# Mutating a nanobody against a DUF3862 domain-containing protein

The target was a DUF3862 domain-containing protein from Eubacteriaceae.

Target sequence: MTKAQYDKITNGMTYDQVKQIIGSDGSKLSESTYKDAQGNTVNVQIFYWQGNGSSDSNANITFQGNTVASKSSYGLK

Starting nanobody, numbered sequentially along the chain: EVQLQASGGGLVQAGGSLRLSCAASRSLKGIIGGGWYRQAPGKQRELVASIVLRGSPFYPDSVKGRFAISRDNAENTVYLQMNSLKPEDTAVYYCNTFRGPGGEFWGQGTQVTVSS

Structure prediction before any mutation:
């Protein structure tokens, strides 16, 4: 993943939209659930992409209910 | 071989506070995140907090504003501060950490019991 690709990712995007921007699948780091205030089960997934900088460069994207809820990165070019 | 240990549980009255710690048996390099989970008898394990590298912590609504996850960068230790505890928070609490692709580690749980 490049910094330009990372910067295009915004809250509310689906996984498929994110994959389209990056051009590849991420690696799932975590998948879990919780119950919301209405008793509905909400899925939370954290995905990892290798960055295009040094070997430590990466990006992590958290999806809540199949849409981007947050993102973080290190070392992207 | 790395083992995680969740600690800091116990019996507390409603409205009270506890701080849980998740420590590795040895230092782990390349940790990018972790989470806290809980499981009450007869229920499925549920996420209560997660944090990833430099990202904002995530909390479900049931604990948001009451629980705070934090990380000690020097010790690779993850904490969960639990405030305003309720009897429905009673559960075994588990932690995990994850490294880059393929590296998720789980610990044994610590019991939290909140009395009315």
């Amino acid at each position: 993943m490049t910094k330009a690709q990372y910067d295009k990712i915004t809250n509310g995007m689906t996984y498929d939209q994110v994959k389209q921007i990056i051009g590849s699948d991420g690696s799932k780091l975590s998948e879990s659930t919780y119950k919301d205030a209405q008793g509905n089960t909400v899925n939370v997934q954290i995905f990892y992409w290798q960055g295009n900088g040094s070997s430590d460069s990466n990006a992590n994207i958290t999806f809540q209910g199949n849409t981007v809820a947050s993102k973080s990165s290190y070392g992207l070019k | 071989e790395v083992q995680l240990q969740a600690s800091g549980g116990g019996l507390v009255q409603a409205g009270g506070s506890l701080r849980l710690s998740c420590a590795a048996s040895r230092s782990l390099k390349g940790i990018i995140g972790g989470g806290w989970y809980r499981q009450a008898p007869g229920k499925q394990r549920e996420l209560v907090a997660s944090i990833v590298l430099r990202g904002s912590p995530f909390y479900p609504d049931s604990v948001k504003g009451r629980f705070a996850i934090s990380r000690d960068n020097a010790e690779n230790t993850v904490y969960l501060q639990m405030n305003s505890l309720k009897p429905e928070d009673t559960a075994v609490y588990y932690c995990n950490t994850f490294r880059g692709p393929g590296g998720e580690f789980w610990g044994q749980g610590t019991q939290v019991t909140v009395s009315s």

All structures and outcomes here are computed predictions, plausible but unconfirmed by measurement.

## Step 1: Val52→Phe/Ser56→Asp/Phe98→His

Predicted affinity increased with Val52→Phe/Ser56→Asp/Phe98→His, and this variant became the parent sequence for further mutation. In CDR2, Val52 had touched only the target's Ile46, whereas the larger Phe52 also reached Leu29 and Asn60. Asp56 made no steady contact, and His98 in CDR3 kept target Leu29 but gave up Ser30 and Ile46. A ring spanning more of the target's strands may have helped, though the mutations were not tested separately.

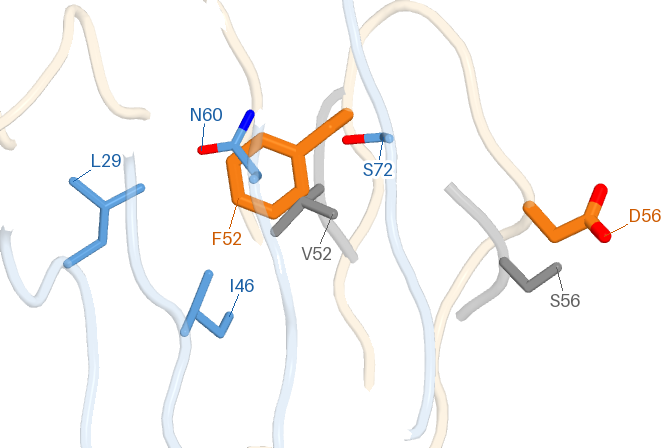
Val52→Phe/Ser56→Asp, with old side chains in gray, new ones in orange, and target Leu29, Ile46, Asn60 and Ser72 in blue. Throughout, dashed lines are the polar contacts of just the one model drawn; some don't hold up in repeat predictions, and the text doesn't count them.

## Step 2: Lys29→Ser/Ile31→Met/Leu53→Arg/Arg54→Ser

The modelled interaction got much stronger with Lys29→Ser/Ile31→Met/Leu53→Arg/Arg54→Ser, and all four were kept. In CDR2, Leu53 had simply rested against target Tyr74. Arg53 preserved that contact, hydrogen-bonded to the tyrosine and formed a salt bridge with target Asp56. Position 54 traded a backbone hydrogen bond with target Ser73 for a bond to Ser72. Neither CDR1 position, 29 or 31, engaged the target before or after, so the new charge pair was a likely contributor.

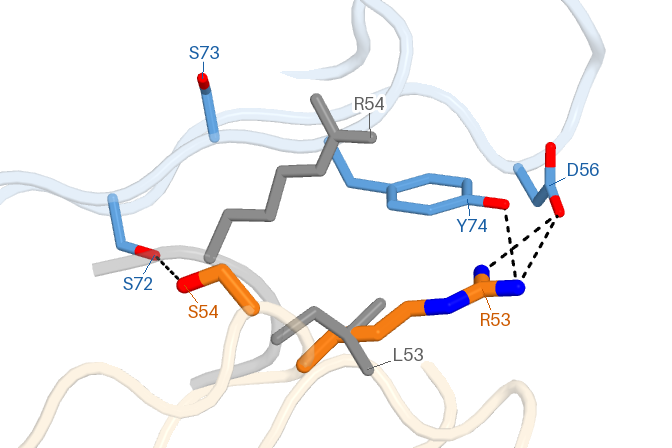
Leu53→Arg/Arg54→Ser beside target Asp56, Ser72, Ser73 and Tyr74.

## Step 3: Gly100→Thr

Gly100→Thr in CDR3 was predicted to be advantageous and joined the parent sequence. The glycine had grazed target Leu29, while the threonine had no steady partner. Nearby, the binder's His98 gained a hydrogen bond to the Leu29 backbone, although its Phe58 lost target Gln64 and Ala69. Threonine is less flexible than glycine and may have steadied the loop.

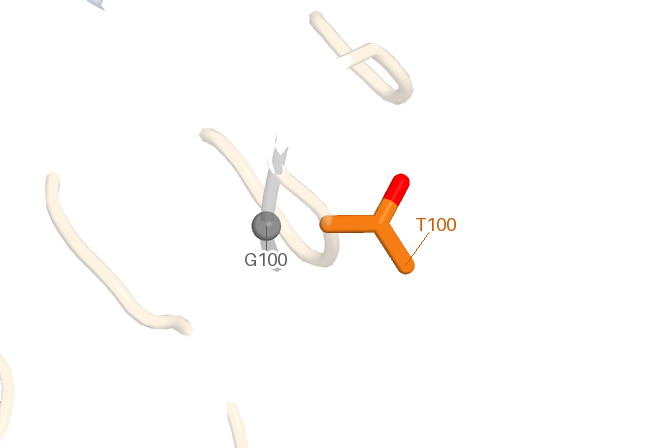
Gly100→Thr, with no target residue close enough to draw.

## Step 4: Arg53→Gly/Asp56→Gln/Pro101→Val/Glu104→Ser

Arg53→Gly/Asp56→Gln/Pro101→Val/Glu104→Ser sharply decreased predicted affinity and was discarded. Gly53 lost the salt bridge to target Asp56 and all contact with Tyr74. The binder's own Asp56 had by now formed a hydrogen bond to target Ser72, but Gln56 bonded to the Lys71 backbone instead. In CDR3, Val101 retained target Ser27 and Tyr48, and position 104 lost only a faint touch, which pointed to CDR2 as the main cost.

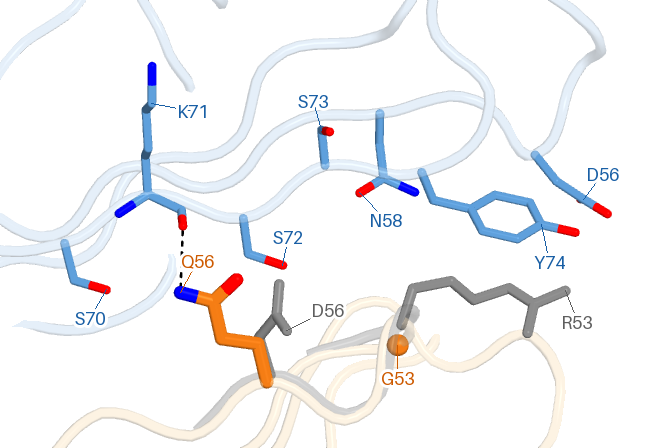
Arg53→Gly/Asp56→Gln near target Asp56, Lys71, Ser72 and Tyr74.

## Step 5: Gly30→Ser/Gly34→Val/Arg53→Gly/Thr100→Ser

With Gly30→Ser/Gly34→Val/Arg53→Gly/Thr100→Ser, the modelled interaction got much weaker, so the parent sequence stayed. Positions 30 and 34 in CDR1 and 100 in CDR3 had no stable contacts in either form. Removing Arg53 again broke the links to target Asp56 and Tyr74, and the binder's Ser54 and Asp56 lost their hydrogen bonds to target Ser72. The arginine seemed important, although indirect harm from the other mutations remained possible.

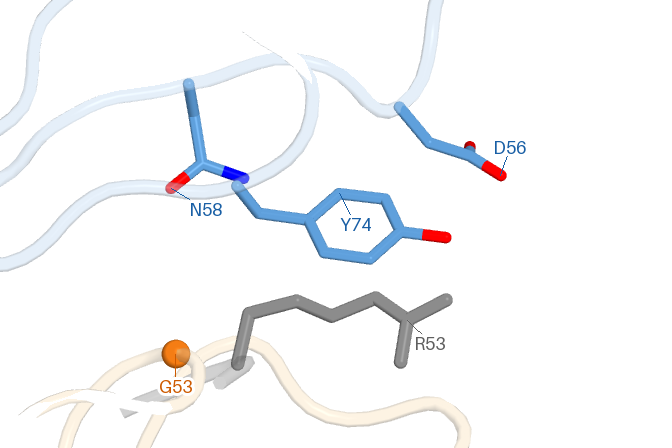
Arg53→Gly with target Asp56, Asn58 and Tyr74.

## Step 6: Gly30→Ser

On its own, Gly30→Ser was predicted to be tolerated, but brought no clear gain and was not kept. Neither residue held on to the target. The binder's Ile32 lost contact with target Leu29, apparently at little cost.

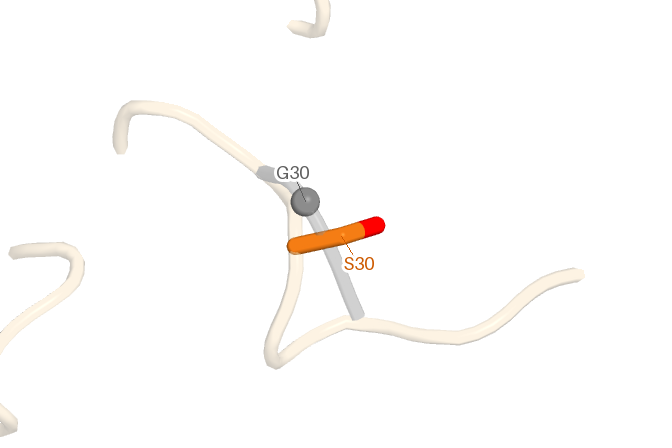
Gly30→Ser, with no target residue near enough to show.

## Step 7: Ile32→Thr/Phe52→Asp/Ser54→Gly/Pro101→Asp

Ile32→Thr/Phe52→Asp/Ser54→Gly/Pro101→Asp was predicted to be severely damaging and was dropped. The variant could not be placed reliably, so its contacts were unknown. In the parent sequence, Ile32, Phe52 and Pro101 had covered a patch including target Leu29, Ile46 and Tyr48, while Ser54 bonded to target Ser72. Aspartates are costly to bury and probably suited that largely hydrophobic surface poorly.

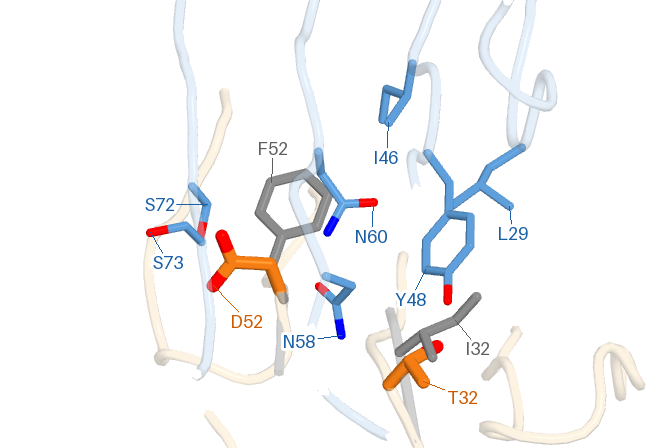
Phe52→Asp/Ile32→Thr laid onto the parent's pose, near target Leu29, Ile46, Tyr48 and Asn60.

## Step 8: Ser50→Thr/Arg53→Lys/Phe58→Trp

Predicted affinity decreased with the CDR2 mutations Ser50→Thr/Arg53→Lys/Phe58→Trp, and none was retained. Thr50 made fuller contact with target Ile46. Lys53 kept the salt bridge but lacked arginine's hydrogen bond to target Tyr74, and Trp58 held target Val44 and Thr62 but lost Ser70. Framework contacts with target Tyr34 and Gln64 were lost too. Either lysine's smaller charged group or tryptophan's bulk could have been responsible.

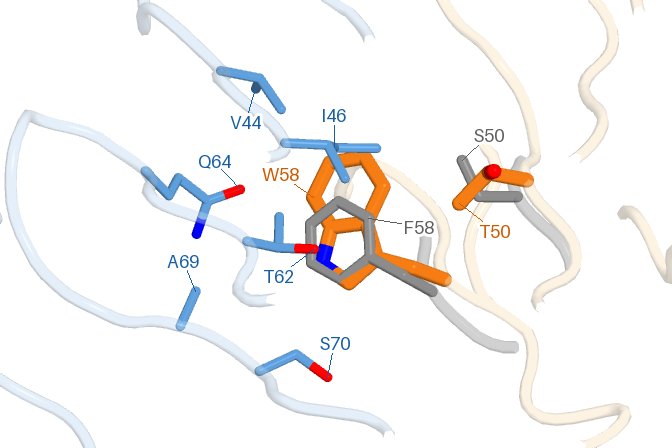
Phe58→Trp/Ser50→Thr beside target Val44, Ile46, Thr62, Gln64 and Ser70.

## Step 9: Asp56→Tyr

The binder mutation Asp56→Tyr weakened the modelled interaction and was set aside. Tyrosine still lay against target Ser72 but no longer hydrogen-bonded to it. As this was the only mutation, it suggested that a short, well-placed acceptor was worth more here than a large ring.

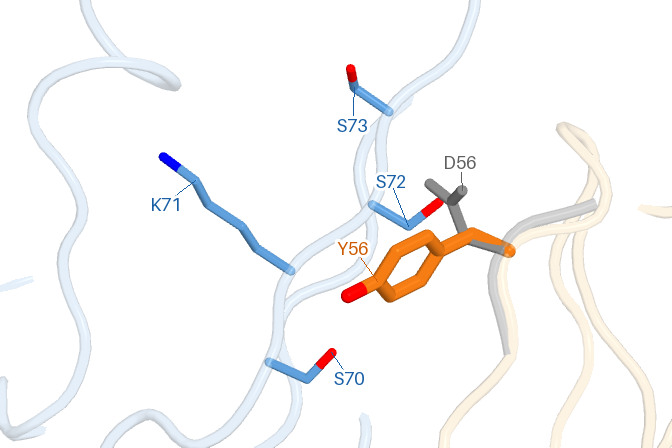
Asp56→Tyr alongside target Ser70, Lys71, Ser72 and Ser73.

## Step 10: Pro57→Thr

Pro57→Thr in CDR2 left predicted affinity essentially unchanged, and the parent sequence stood. Proline had only brushed target Ser70, and threonine found no lasting contact, consistent with a peripheral position. The neighbouring Phe58 picked up target Gln64 without evident benefit.

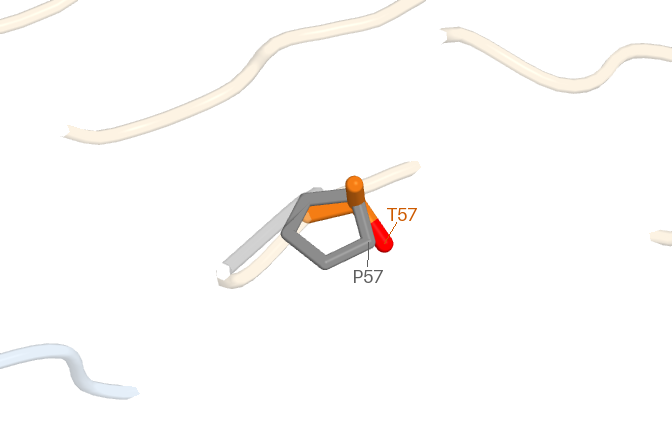
Pro57→Thr, with no target residue within drawing distance.

## Step 11: Ser54→Asn/Asp56→Gln/Phe58→Leu

A large decrease in predicted affinity followed Ser54→Asn/Asp56→Gln/Phe58→Leu, which was rejected. No dependable binding arrangement emerged. The binder's Ser54 and Asp56 had hydrogen-bonded to target Ser72, and Phe58 had covered target Val44, Thr62 and Ser70. Longer polar side chains may have fitted poorly, and leucine may have covered less of the sheet.

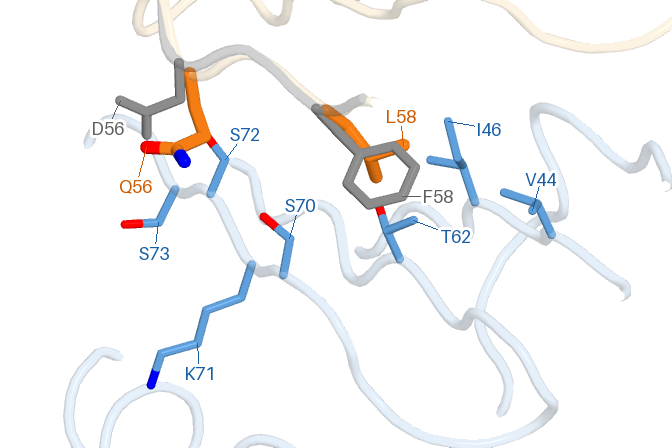
Phe58→Leu/Asp56→Gln overlaid on the parent's pose, with target Val44, Thr62, Ser70 and Ser72.

## Step 12: Leu28→Ile/His98→Arg/Pro101→Val

Leu28→Ile/His98→Arg/Pro101→Val was predicted to be damaging and went no further. Position 28 in CDR1 stayed out of the interface, and Arg98 reproduced histidine's contacts with target Leu29. The visible loss was at position 101, where valine no longer met target Ser27 and Tyr48. Valine had kept those contacts in step 4, so its fit seemed to depend on the accompanying mutations.

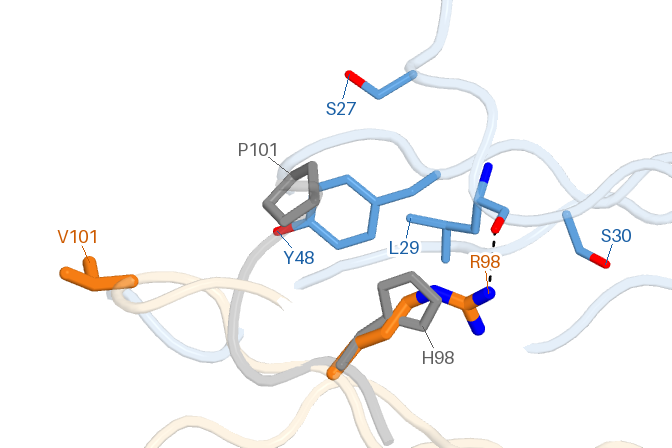
His98→Arg/Pro101→Val near target Ser27, Leu29, Ser30 and Tyr48.

## Step 13: Gly30→Ser/Gly34→Thr

Gly30→Ser/Gly34→Thr strengthened the modelled interaction and became the new parent sequence. Neither CDR1 position made steady target contact before or after. The binder's Ser54 moved its hydrogen bond from target Ser72 to the Ser73 backbone, and its Ile32 lost target Leu29, but these shifts did not clearly explain the gain. Since Gly30→Ser alone had been neutral, Thr34 was probably responsible, by itself or together with Ser30.

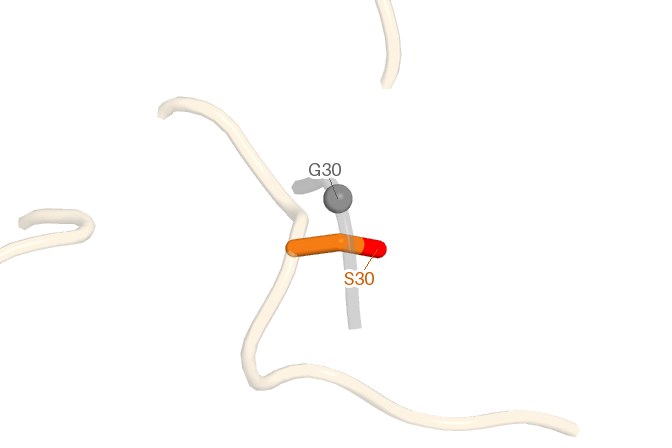
Gly30→Ser, with no target residue close enough to appear.

## Step 14: Ser54→Gly/His98→Arg/Pro101→Val/Gly103→Asp

Predicted affinity decreased steeply with Ser54→Gly/His98→Arg/Pro101→Val/Gly103→Asp, leaving the parent sequence in place. In CDR3, Arg98 held target Leu29, Val101 added Ser27 and Leu29 to its Tyr48 contact, and Asp103 had no partner. The losses appeared in CDR2: Gly54 lacked the bond to target Ser73, Arg53 sat less snugly against target Asp56, and the loop's hold on Ser72 loosened. A flexible glycine may have unsettled that loop, though it was not tested alone.

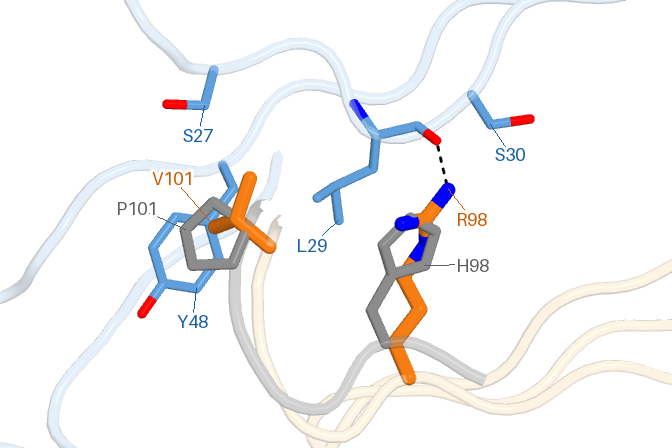
Pro101→Val/His98→Arg with target Ser27, Leu29, Ser30 and Tyr48.

## Step 15: Arg53→Gln/Phe58→Arg

Arg53→Gln/Phe58→Arg was predicted to be highly damaging and was not adopted. The variant's position on the target was too uncertain to assign contacts. Neutral glutamine could not replace the salt bridge to target Asp56, and Arg58 put a charge where a ring had met target Val44 and Thr62. Either change might have explained the result.

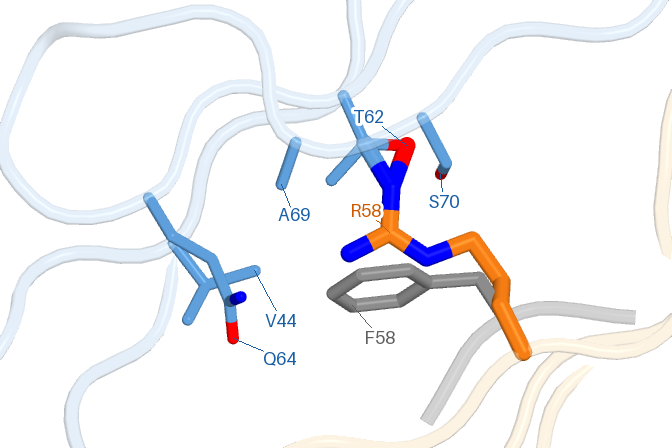
Phe58→Arg beside target Val44, Thr62, Gln64, Ala69 and Ser70.

## Step 16: Ile32→Thr/Phe52→Tyr/Pro101→Phe/Glu104→Lys

The modelled interaction got far weaker with Ile32→Thr/Phe52→Tyr/Pro101→Phe/Glu104→Lys, and the set was discarded. Tyr52 gained a hydrogen bond to target Thr62 but left Ile46. Thr32 and Phe101 both lost target Tyr48, and Lys104 made no steady contact. The binder shifted, breaking the hydrogen bonds from Arg53 and Ser54 to target Tyr74 and Ser73. The new polar contact apparently could not offset this wider disruption.

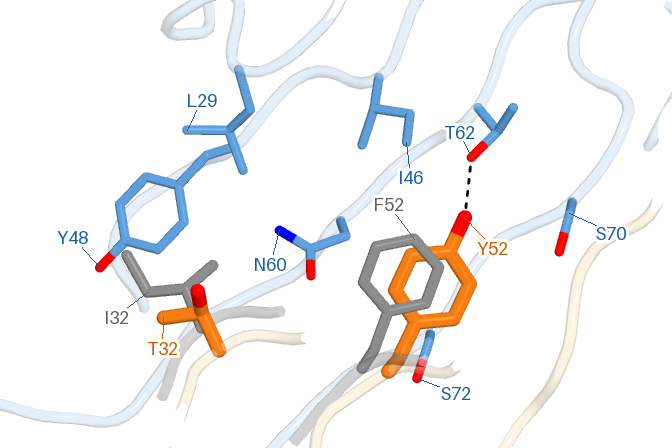
Phe52→Tyr/Ile32→Thr among target Ile46, Tyr48, Asn60, Thr62 and Ser72.

## Step 17: Ser50→Gly/Phe58→Glu/Pro101→Val/Glu104→Asp

Ser50→Gly/Phe58→Glu/Pro101→Val/Glu104→Asp greatly decreased predicted affinity and was not kept. No trustworthy complex was obtained. Ser50 and Glu104 had only skimmed the target, whereas Pro101 had touched its Tyr48 and Phe58 its Val44 and Thr62. Swapping that phenyl ring for a carboxylate was a plausible but unproven cause.

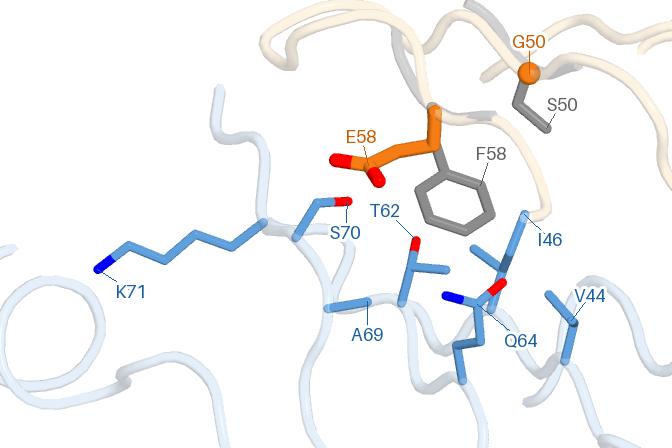
Phe58→Glu/Ser50→Gly placed on the parent's pose, near target Val44, Ile46 and Thr62.

## The final design

The best design came from step 13, with far higher predicted affinity than the starting nanobody. It combined the mutations of steps 1, 2, 3 and 13.

Final sequence: EVQLQASGGGLVQAGGSLRLSCAASRSLSSMIGTGWYRQAPGKQRELVASIFRSGDPFYPDSVKGRFAISRDNAENTVYLQMNSLKPEDTAVYYCNTHRTPGGEFWGQGTQVTVSS

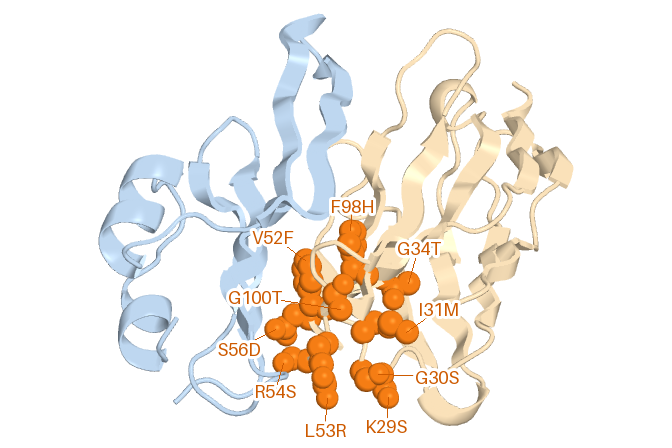
The final complex, with the target in pale blue, the binder in pale orange, and side chains that differ from the start as orange spheres.

## What this target wants from a binder

The predictions favored a CDR2 that combined aromatic packing with well-placed polar groups. Phe52 lay over target Ile46, Asn60 and Ser72, and Phe58 over Val44 and Thr62. Arg53 supplied both a salt bridge to target Asp56 and a hydrogen bond to Tyr74. The binder's short, polar Ser54 and Asp56 bonded to the target's Ser73 backbone and Ser72, respectively. Of these positions, only 56 was tested alone.

Elsewhere, the favored design set nonpolar Ile32 and Pro101 against target Tyr48, and His98 against Leu29, while the framework engaged target Ser30, Ser32, Tyr34 and Gln64. Threonine was preferred to glycine at binder positions 34 and 100 despite making no steady contact, perhaps by shaping the loops.

The predictions disfavored variants that replaced Arg53 or Phe58, even conservatively, or put glycine at 54 or a longer side chain at 56. They also argued against combinations that brought charge to positions 52, 58 or 101, which faced the target's hydrophobic side chains.